Reshaping a nanobody against a STAS/SEC14 domain protein

The starting design is a 112-residue nanobody that sits across a helix and a neighbouring patch of strands and loops on its target, a STAS/SEC14 domain-containing protein from Chloroflexota. All structures and binding effects here are computed predictions, not laboratory measurements.

Target sequence: MVIRPLEIQNAYATYDETTRIVHVTYRGSLDSEVSSAVYEWLNRLIEMVGAEAIFGQIWDFRNVDQFMPDNLQDARKNSRIMNLKQNTGRFPVAMIVKDYYQEEILRGPMKNVPENTRKAIVHSTKDGLAFLQRWHIDNAPESE

Starting nanobody: EVQLVESGGGLVQAGGSLRLSCVASGITLSGRPMAWYRQPPGNERDWVATILEDVTTYADSVKGRFTVSRDNAKNTLYLQMNSLEPEDTATYYCWDYMRKIWGQGTLVTVSS

The predicted pose of the binder on its target:
């Protein structure tokens, strides 16, 4: 592995060097400390491999029991900081949710993202992978 | 160095079948995001199919007739083309999304 996975009580993050997909899985209580640890790991990964080495990201929220009140604000702050540093517009992100409640919590941050077509909320890993593929099809280079 | 080499093209009658191969070297294809594109004579390249891990997607014009697969032991990507139509005539290319490289292409001609 180019980078060790992040393994903490409420999060697991890994980079699959074959598919070039970042997998983030949250579980239990999702608070700002957990999401900051994940974003710190992500920033280091992108610094190591470059944004163009990432095909996309799958973020799995299905096992999150509780979104802590300040987490959404901190996640938006961390995403903004990462976008300024890492040119993250070069890859798509799929967020996997189990229900409408999770979808509504996550959809609020997405409404303020300049390129909404880069991020999607989906209901399964398979649908997440299909979204990543579709994004690349829609943003593939023209004929050379 | 990374190379993609397509083969299996040729002349086939409408309604016929062909299987195209794309052999990769310098990369491992297992799980890797790959695609097939085609370029009809005098036209732009069109997307045909994509595979990522075990998830495949197809252009509407080929859905149900074409199948993408890969053989990890042979490091080879396949495109099985059935019920071919004259409109499928094109040079077919495999595409590596991560390295952004094309193969040299293999010509498929479907006669009426």
């Amino acid at each position: 592995m180019v980078i060790r996975p992040l393994e903490i009580q409420n999060a697991y993050a890994t980079y699959d060097e074959t598919t070039r997909i970042v997998h983030v899985t949250y579980r239990g209580s999702l608070d700002s400390e957990v999401s900051s640890a994940v974003y710190e790991w992500l920033n280091r990964l992108i610094e190591m491999v470059g944004a163009e080495a990432i095909f996309g990201q799958i973020w799995d929220f299905r096992n999150v029991d509780q979104f802590m009140p300040d987490n959404l604000q901190d996640a938006r702050k961390n995403s903004r900081i990462m976008n300024l540093k890492q040119n993250t517009g070069r890859f798509p992100v799929a967020m996997i949710v189990k229900d409408y409640y999770q979808e509504e919590i996550l959809r609020g941050p997405m409404k303020n993202v300049p390129e909404n077509t880069r991020k999607a909320i989906v209901h399964s890993t398979k649908d997440g992978l299909a979204f990543l593929q579709r994004w690349h099809i829609d943003n593939a280079p023209e004929s050379e | 160095e990374v190379q993609l080499v397509e083969s299996g093209g040729g002349l086939v009658q409408a309604g016929g079948s062909l299987r195209l191969s794309c052999v990769a070297s310098g990369i491992t294809l297992s799980g890797r995001p790959m695609a097939w594109y085609r370029q009809p004579p005098g036209n732009e390249r069109d997307w045909v199919a994509t595979i990522l891990e075990d998830v495949t997607t197809y252009a509407d014009s080929v859905k149900g007739r074409f199948t993408v697969s890969r053989d990890n032991a042979k490091n080879t990507l396949y495109l099985q083309m059935n019920s071919l139509e004259p409109e499928d005539t094109a040079t077919y290319y495999c595409w590596d999304y991560m390295r952004k490289i094309w193969g040299q292409g293999t010509l498929v001609t479907v006669s009426s």

Numbering runs sequentially along each chain, without an antibody scheme. In CDR2, Thr50, Leu52 and Val55 lie along the target helix bearing Leu129, Ala130 and Gln133, and the backbone of Val55 hydrogen-bonds to Gln133. Framework Trp47 meets the target's Ile137. Pro33 in CDR1 and Tyr97 and Met98 in CDR3 gather around the target's Phe55. The binder's Arg32 is near target Arg20, and its Glu53 near target Asp16. Each design is compared with the parent, the best design so far.

1. Thr57 to Leu and Arg99 to Glu: predicted affinity increases greatly. In CDR2, Thr57 only grazes the target helix, whereas leucine lies against Ala130, Gln133 and Arg134. In CDR3, Arg99 has no lasting contact, but glutamate forms a salt bridge with target Arg20. Added nonpolar surface and a complementary charge could both help, and their shares cannot be separated. This becomes the parent.

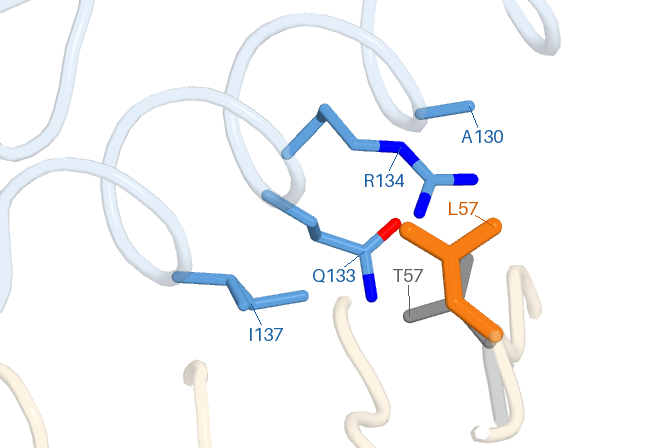
Thr57 to Leu, with the old side chain gray, the new one orange and target Ala130, Gln133, Arg134 and Ile137 blue. Only one of the repeated predictions is pictured each time, with dashes for its possible hydrogen bonds; the description keeps to bonds found in a majority of the models.

2. Pro33 to Ile, Val55 to Ile, Leu57 to Asp and Tyr97 to Leu give a much poorer predicted binder. The model cannot place it reliably, so there are no new contacts to read. All four original residues touch the target. Putting a charge where Leu57 covers target Ala130 is plausibly costly, but remains only one suspect.

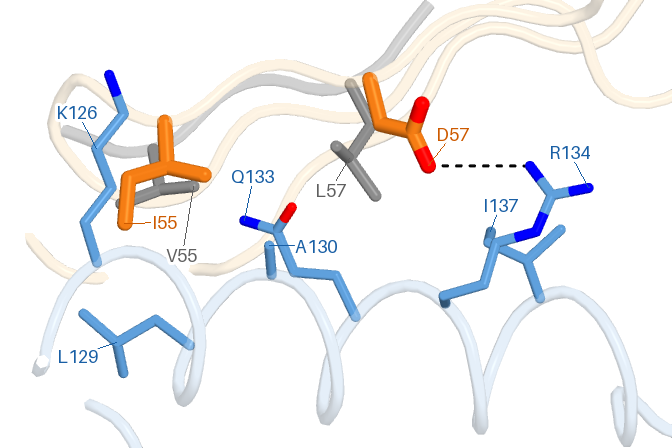
Val55 to Ile and Leu57 to Asp, beside the target helix from Lys126 to Ile137.

3. With Tyr97 to Phe alone, the design is predicted to bind better. Either ring rests against the target's Phe55 and His136, so the contacts do not explain the gain. Perhaps the tyrosine hydroxyl gives up water here without finding a good partner. Phe97 is carried forward.

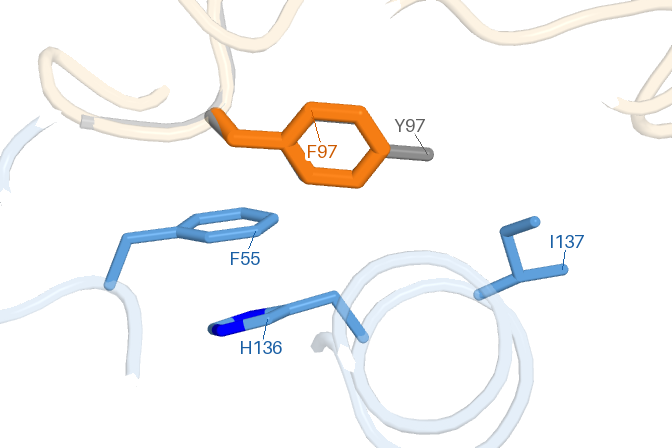
Tyr97 to Phe, with target Phe55, His136 and Ile137.

4. Met34 to Ile leaves predicted affinity about the same. Neither side chain at this CDR1 position makes steady contact with the target, which fits the indifference. The parent keeps methionine.

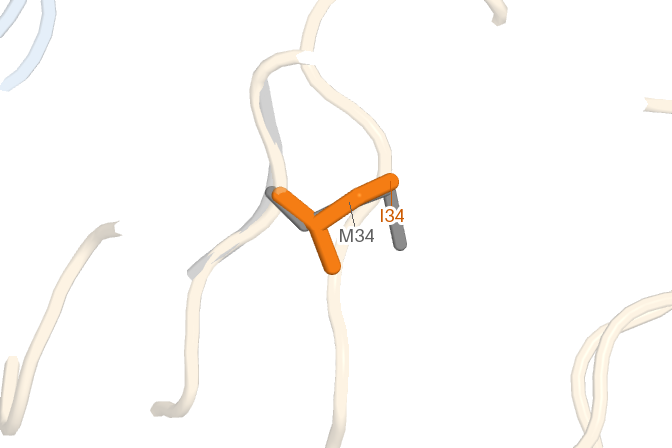
Met34 to Ile, with no target residue near enough to draw.

5. Thr50 to His is predicted to bind far worse. Histidine keeps threonine's contact with target Gln133, adds a hydrogen bond to it and reaches Ile137. However, the parent's backbone hydrogen bonds from Ile51 and Leu52 to Gln133 disappear. The larger ring probably disturbs the seating of CDR2, costing more than its own contacts return. Thr50 stays.

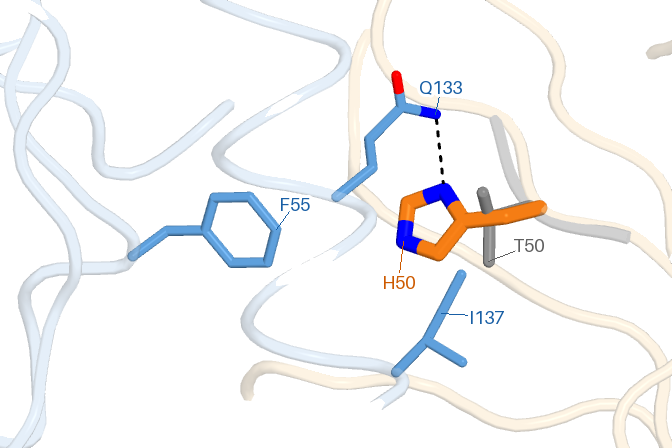
Thr50 to His, with target Phe55, Gln133 and Ile137.

6. On combining Leu52 to Asn, Val55 to Gly, Phe97 to Tyr and Lys100 to Arg, predicted affinity decreases sharply, and no dependable binding mode emerges. In the parent, Leu52 touches target Ile21, Phe55, Leu129 and Gln133, while Val55 covers the helix. Removing their nonpolar surface is a likely cause. Tyr97 is already known to be less favorable, and Lys100 only brushes target Glu52.

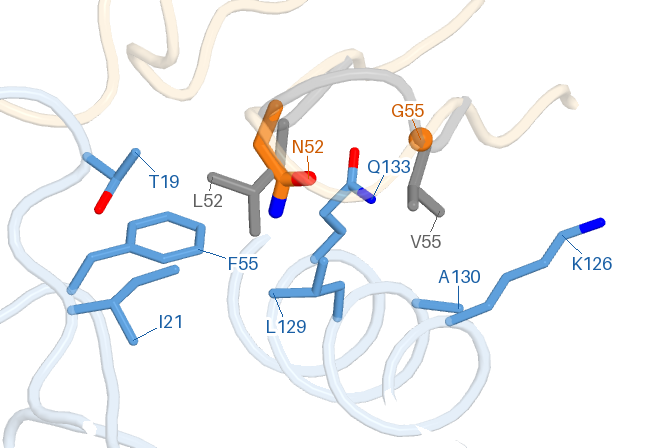
Leu52 to Asn and Val55 to Gly, laid onto the parent's pose near target Ile21, Phe55, Leu129 and Gln133.

7. Ser30 to Lys, Gly31 to Lys, Met34 to Ile and Met98 to Leu make a better predicted binder. Where Gly31 skims target Thr19, lysine lies against it and forms a salt bridge with Asp16. Leu98 retains contact with target Arg20 and Phe55, trades Ala53 for Thr19, and gains a backbone hydrogen bond to Arg20. Position 30 remains marginal and 34 out of contact, so Lys31 and Leu98 are the likelier contributors, though neither is isolated. All four changes enter the parent.

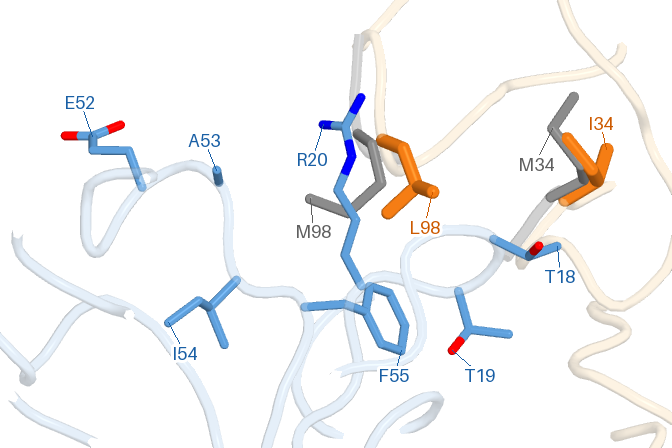
Met98 to Leu and Met34 to Ile, with target residues including Thr19, Arg20 and Phe55.

8. Leu57 to Ile is predicted to bind about as well as the parent. Isoleucine covers the same target residues, Ala130, Gln133 and Arg134, although the backbone hydrogen bond from Leu52 to Gln133 drops out. The site seems to accept either aliphatic shape, and leucine is retained.

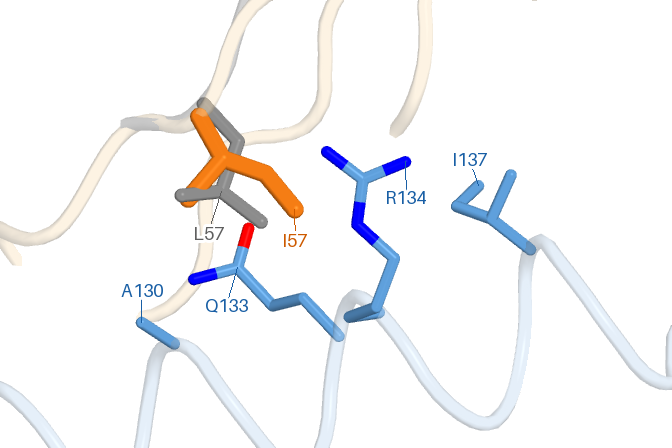
Leu57 to Ile, with target Ala130, Gln133, Arg134 and Ile137.

9. With Glu53 to Trp and Val55 to Trp, predicted affinity decreases greatly. Trp53 removes a negative charge near target Asp16 and adds contact with Thr19 and His23. But Trp55 loses valine's contact with Ala130 and its backbone hydrogen bond to Gln133. The binder's Ile51 also loses its bond to Gln133, and Lys31 its salt bridge. The rings probably crowd the interface, and neither is kept.

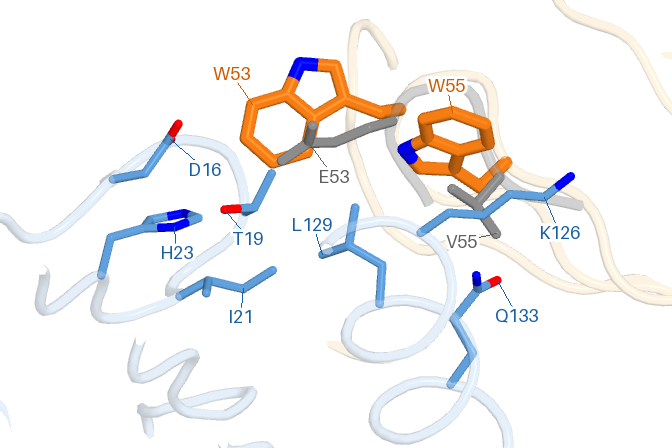
Val55 to Trp and Glu53 to Trp, near target Asp16, His23, Lys126 and Leu129.

10. Thr50 to Asn, Leu52 to Gln, Glu53 to Ile and Leu57 to Ala yield a far poorer predicted binder, whose position on the target is uncertain. Much of CDR2's contact face changes at once. A polar amide replaces the leucine against target Ile21 and Leu129, and alanine offers the helix little surface, so lost hydrophobic contact is a reasonable guess.

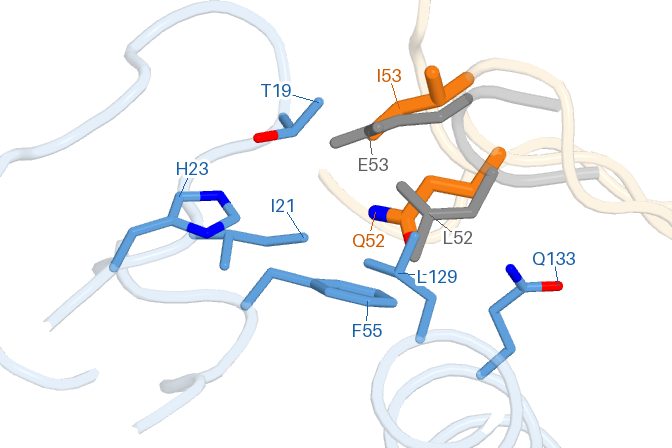
Leu52 to Gln and Glu53 to Ile, near target Thr19, Ile21, Leu129 and Gln133.

11. The design with Lys30 to Thr, Glu53 to Ser, Leu57 to Val and Leu98 to Thr is predicted to bind worse. Val57 keeps leucine's partners, and Thr30 stays peripheral. Ser53 sheds the like charge near target Asp16 but also the contact with Leu129. Thr98 loses target Thr19, Phe55 and the backbone hydrogen bond to Arg20, while neighbouring Glu99 loses its salt bridge. A loosened CDR3 may explain the decline. The parent stands.

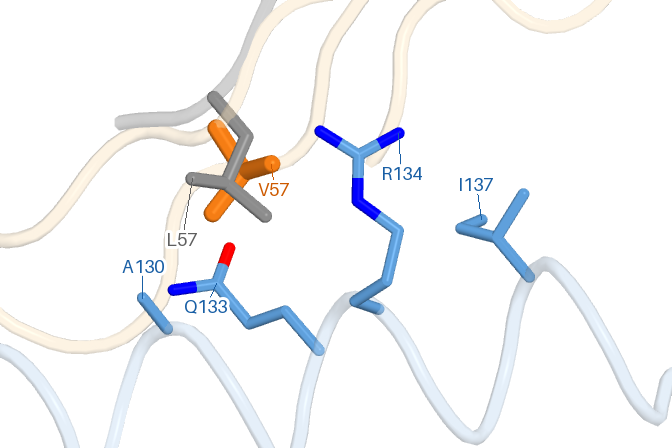
Leu57 to Val, with target Ala130, Gln133, Arg134 and Ile137.

12. After Arg32 to Lys, predicted affinity is essentially unchanged. Lysine touches target Thr18 and no longer holds a positive charge close to Arg20. That apparent relief brings no clear benefit, suggesting the repulsion is mild. Arg32 remains.

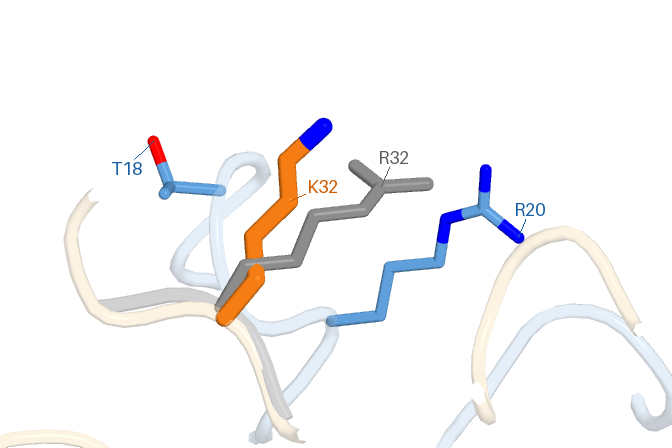
Arg32 to Lys, with target Thr18 and Arg20.

13. Ile51 to Val, Leu52 to Asn, Val55 to Ala and Leu98 to Val are together predicted to bind much worse, with no trustworthy placement. Each original residue makes a backbone hydrogen bond, to target Gln133 or Arg20. Those bonds need no particular side chain, but smaller or more polar ones may no longer hold the loops in position.

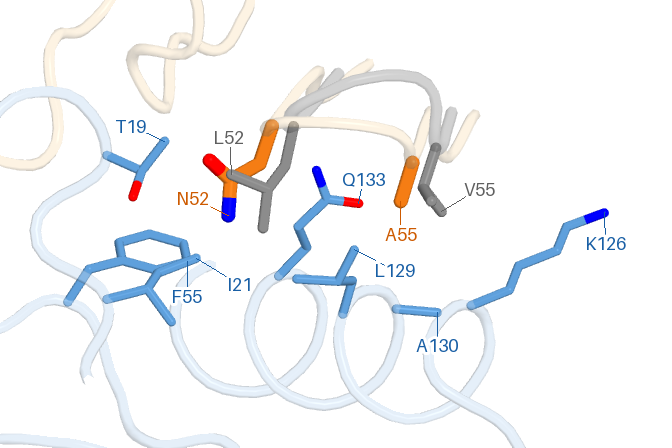
Leu52 to Asn and Val55 to Ala, near target Ile21, Phe55, Leu129 and Gln133.

14. For Val55 to Leu, Leu57 to Arg, Phe97 to Lys and Lys100 to Arg, predicted affinity decreases steeply and the docking is unresolved. Arg57 would bring positive charge beside target Arg134, and Lys97 would replace the ring against target Phe55 and His136 with a charged chain. Either could be damaging, but neither is tested alone.

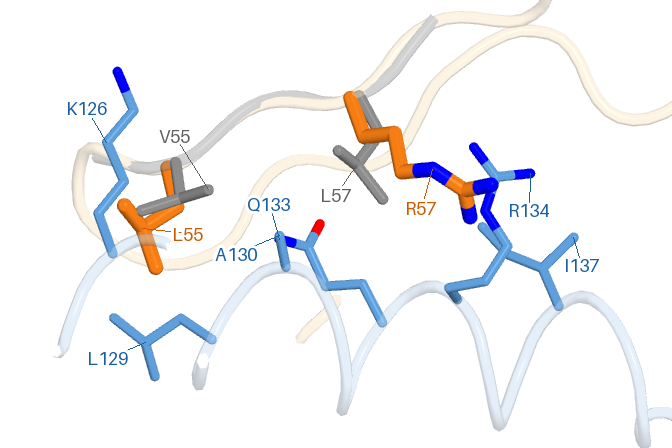
Val55 to Leu and Leu57 to Arg, laid onto the parent's pose along the target helix from Lys126 to Ile137.

15. Lys31 to Arg with Leu98 to Tyr is a poorer predicted binder. Arg31 preserves the salt bridge to target Asp16 and adds Thr18. Tyr98 keeps leucine's neighbours and hydrogen-bonds to the backbone of target Thr19, but its own backbone bond to Arg20 is gone. So are Glu99's salt bridge and Ile51's bond to Gln133, and these losses may outweigh the additions. Neither change is adopted.

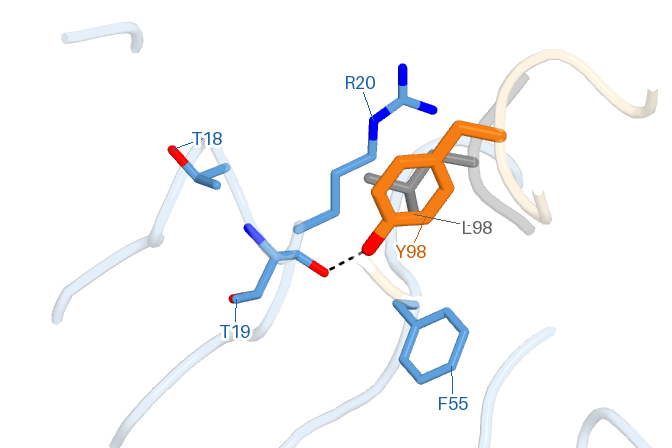
Leu98 to Tyr, with target Thr18, Thr19, Arg20 and Phe55.

16. Pro33 to Ile and Leu57 to Phe produce a design predicted to bind far worse. Ile33 keeps target Phe55 and adds Thr19, while Phe57 leaves Arg134 and reaches toward Lys126 and Leu129. The binder's Thr50 gains a hydrogen bond to Gln133, but Ile51 loses its own, and Lys31 parts from target Asp16 and Thr19. Losing proline's rigidity or accommodating the ring could each shift the loops. The parent is unchanged.

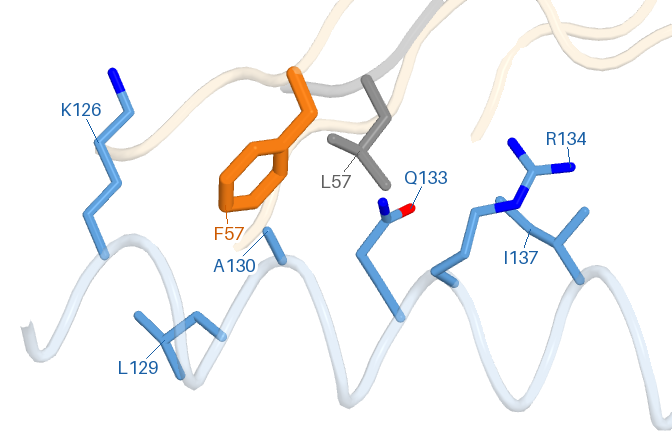
Leu57 to Phe, with the target helix from Lys126 to Ile137.

17. Pro33 to Arg and Glu53 to Arg: predicted affinity decreases by a wide margin. Reversing the charge near target Asp16 looks attractive, yet the model finds no convincing complex. A long, charged side chain may fit poorly where proline meets target Phe55, though the two effects cannot be disentangled.

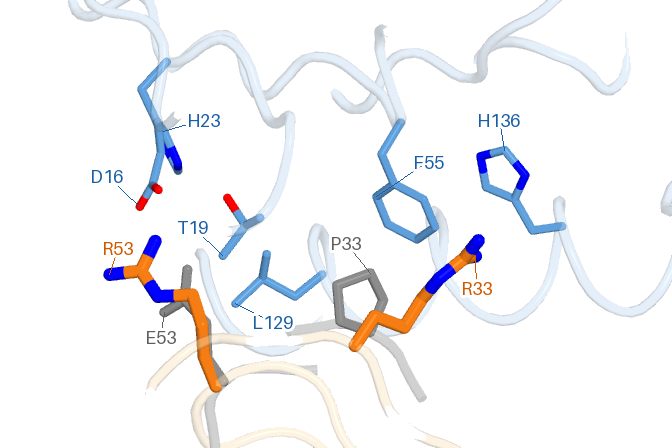
Pro33 to Arg and Glu53 to Arg, near target Asp16, Thr19, Phe55 and Leu129.

The best overall is design 7, which has a confidently modelled interface and is predicted to bind far better than the start. It carries Lys30, Lys31, Ile34, Leu57, Phe97, Leu98 and Glu99.

Final nanobody: EVQLVESGGGLVQAGGSLRLSCVASGITLKKRPIAWYRQPPGNERDWVATILEDVTLYADSVKGRFTVSRDNAKNTLYLQMNSLEPEDTATYYCWDFLEKIWGQGTLVTVSS

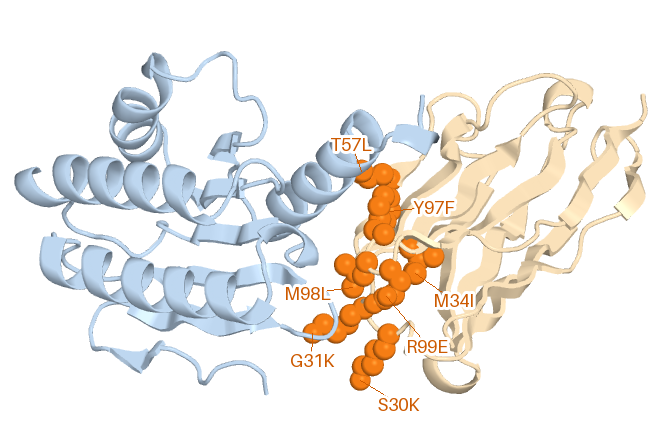
The final complex, with the target pale blue, the binder pale orange and side chains that differ from the start as orange spheres.

The predictions favor a compact, largely aliphatic CDR2 against the target helix: small Thr50, Leu52, Val55, and leucine or isoleucine at 57, with the backbone close enough to hydrogen-bond to target Gln133. Around the target's Phe55 they favor the binder's Pro33, Leu98 and Phe97, the last preferred over tyrosine. At the edge they favor complementary charges, Lys31 for target Asp16 and Glu99 for target Arg20. Binder positions 32 and 34 tolerate conservative swaps.

The predictions argue against bulky rings in CDR2, and against polar or charged replacements for the binder's hydrophobic contacts, although most of that evidence comes from combined changes. New contacts appear to be a poor bargain when they cost the existing backbone hydrogen bonds and salt bridges.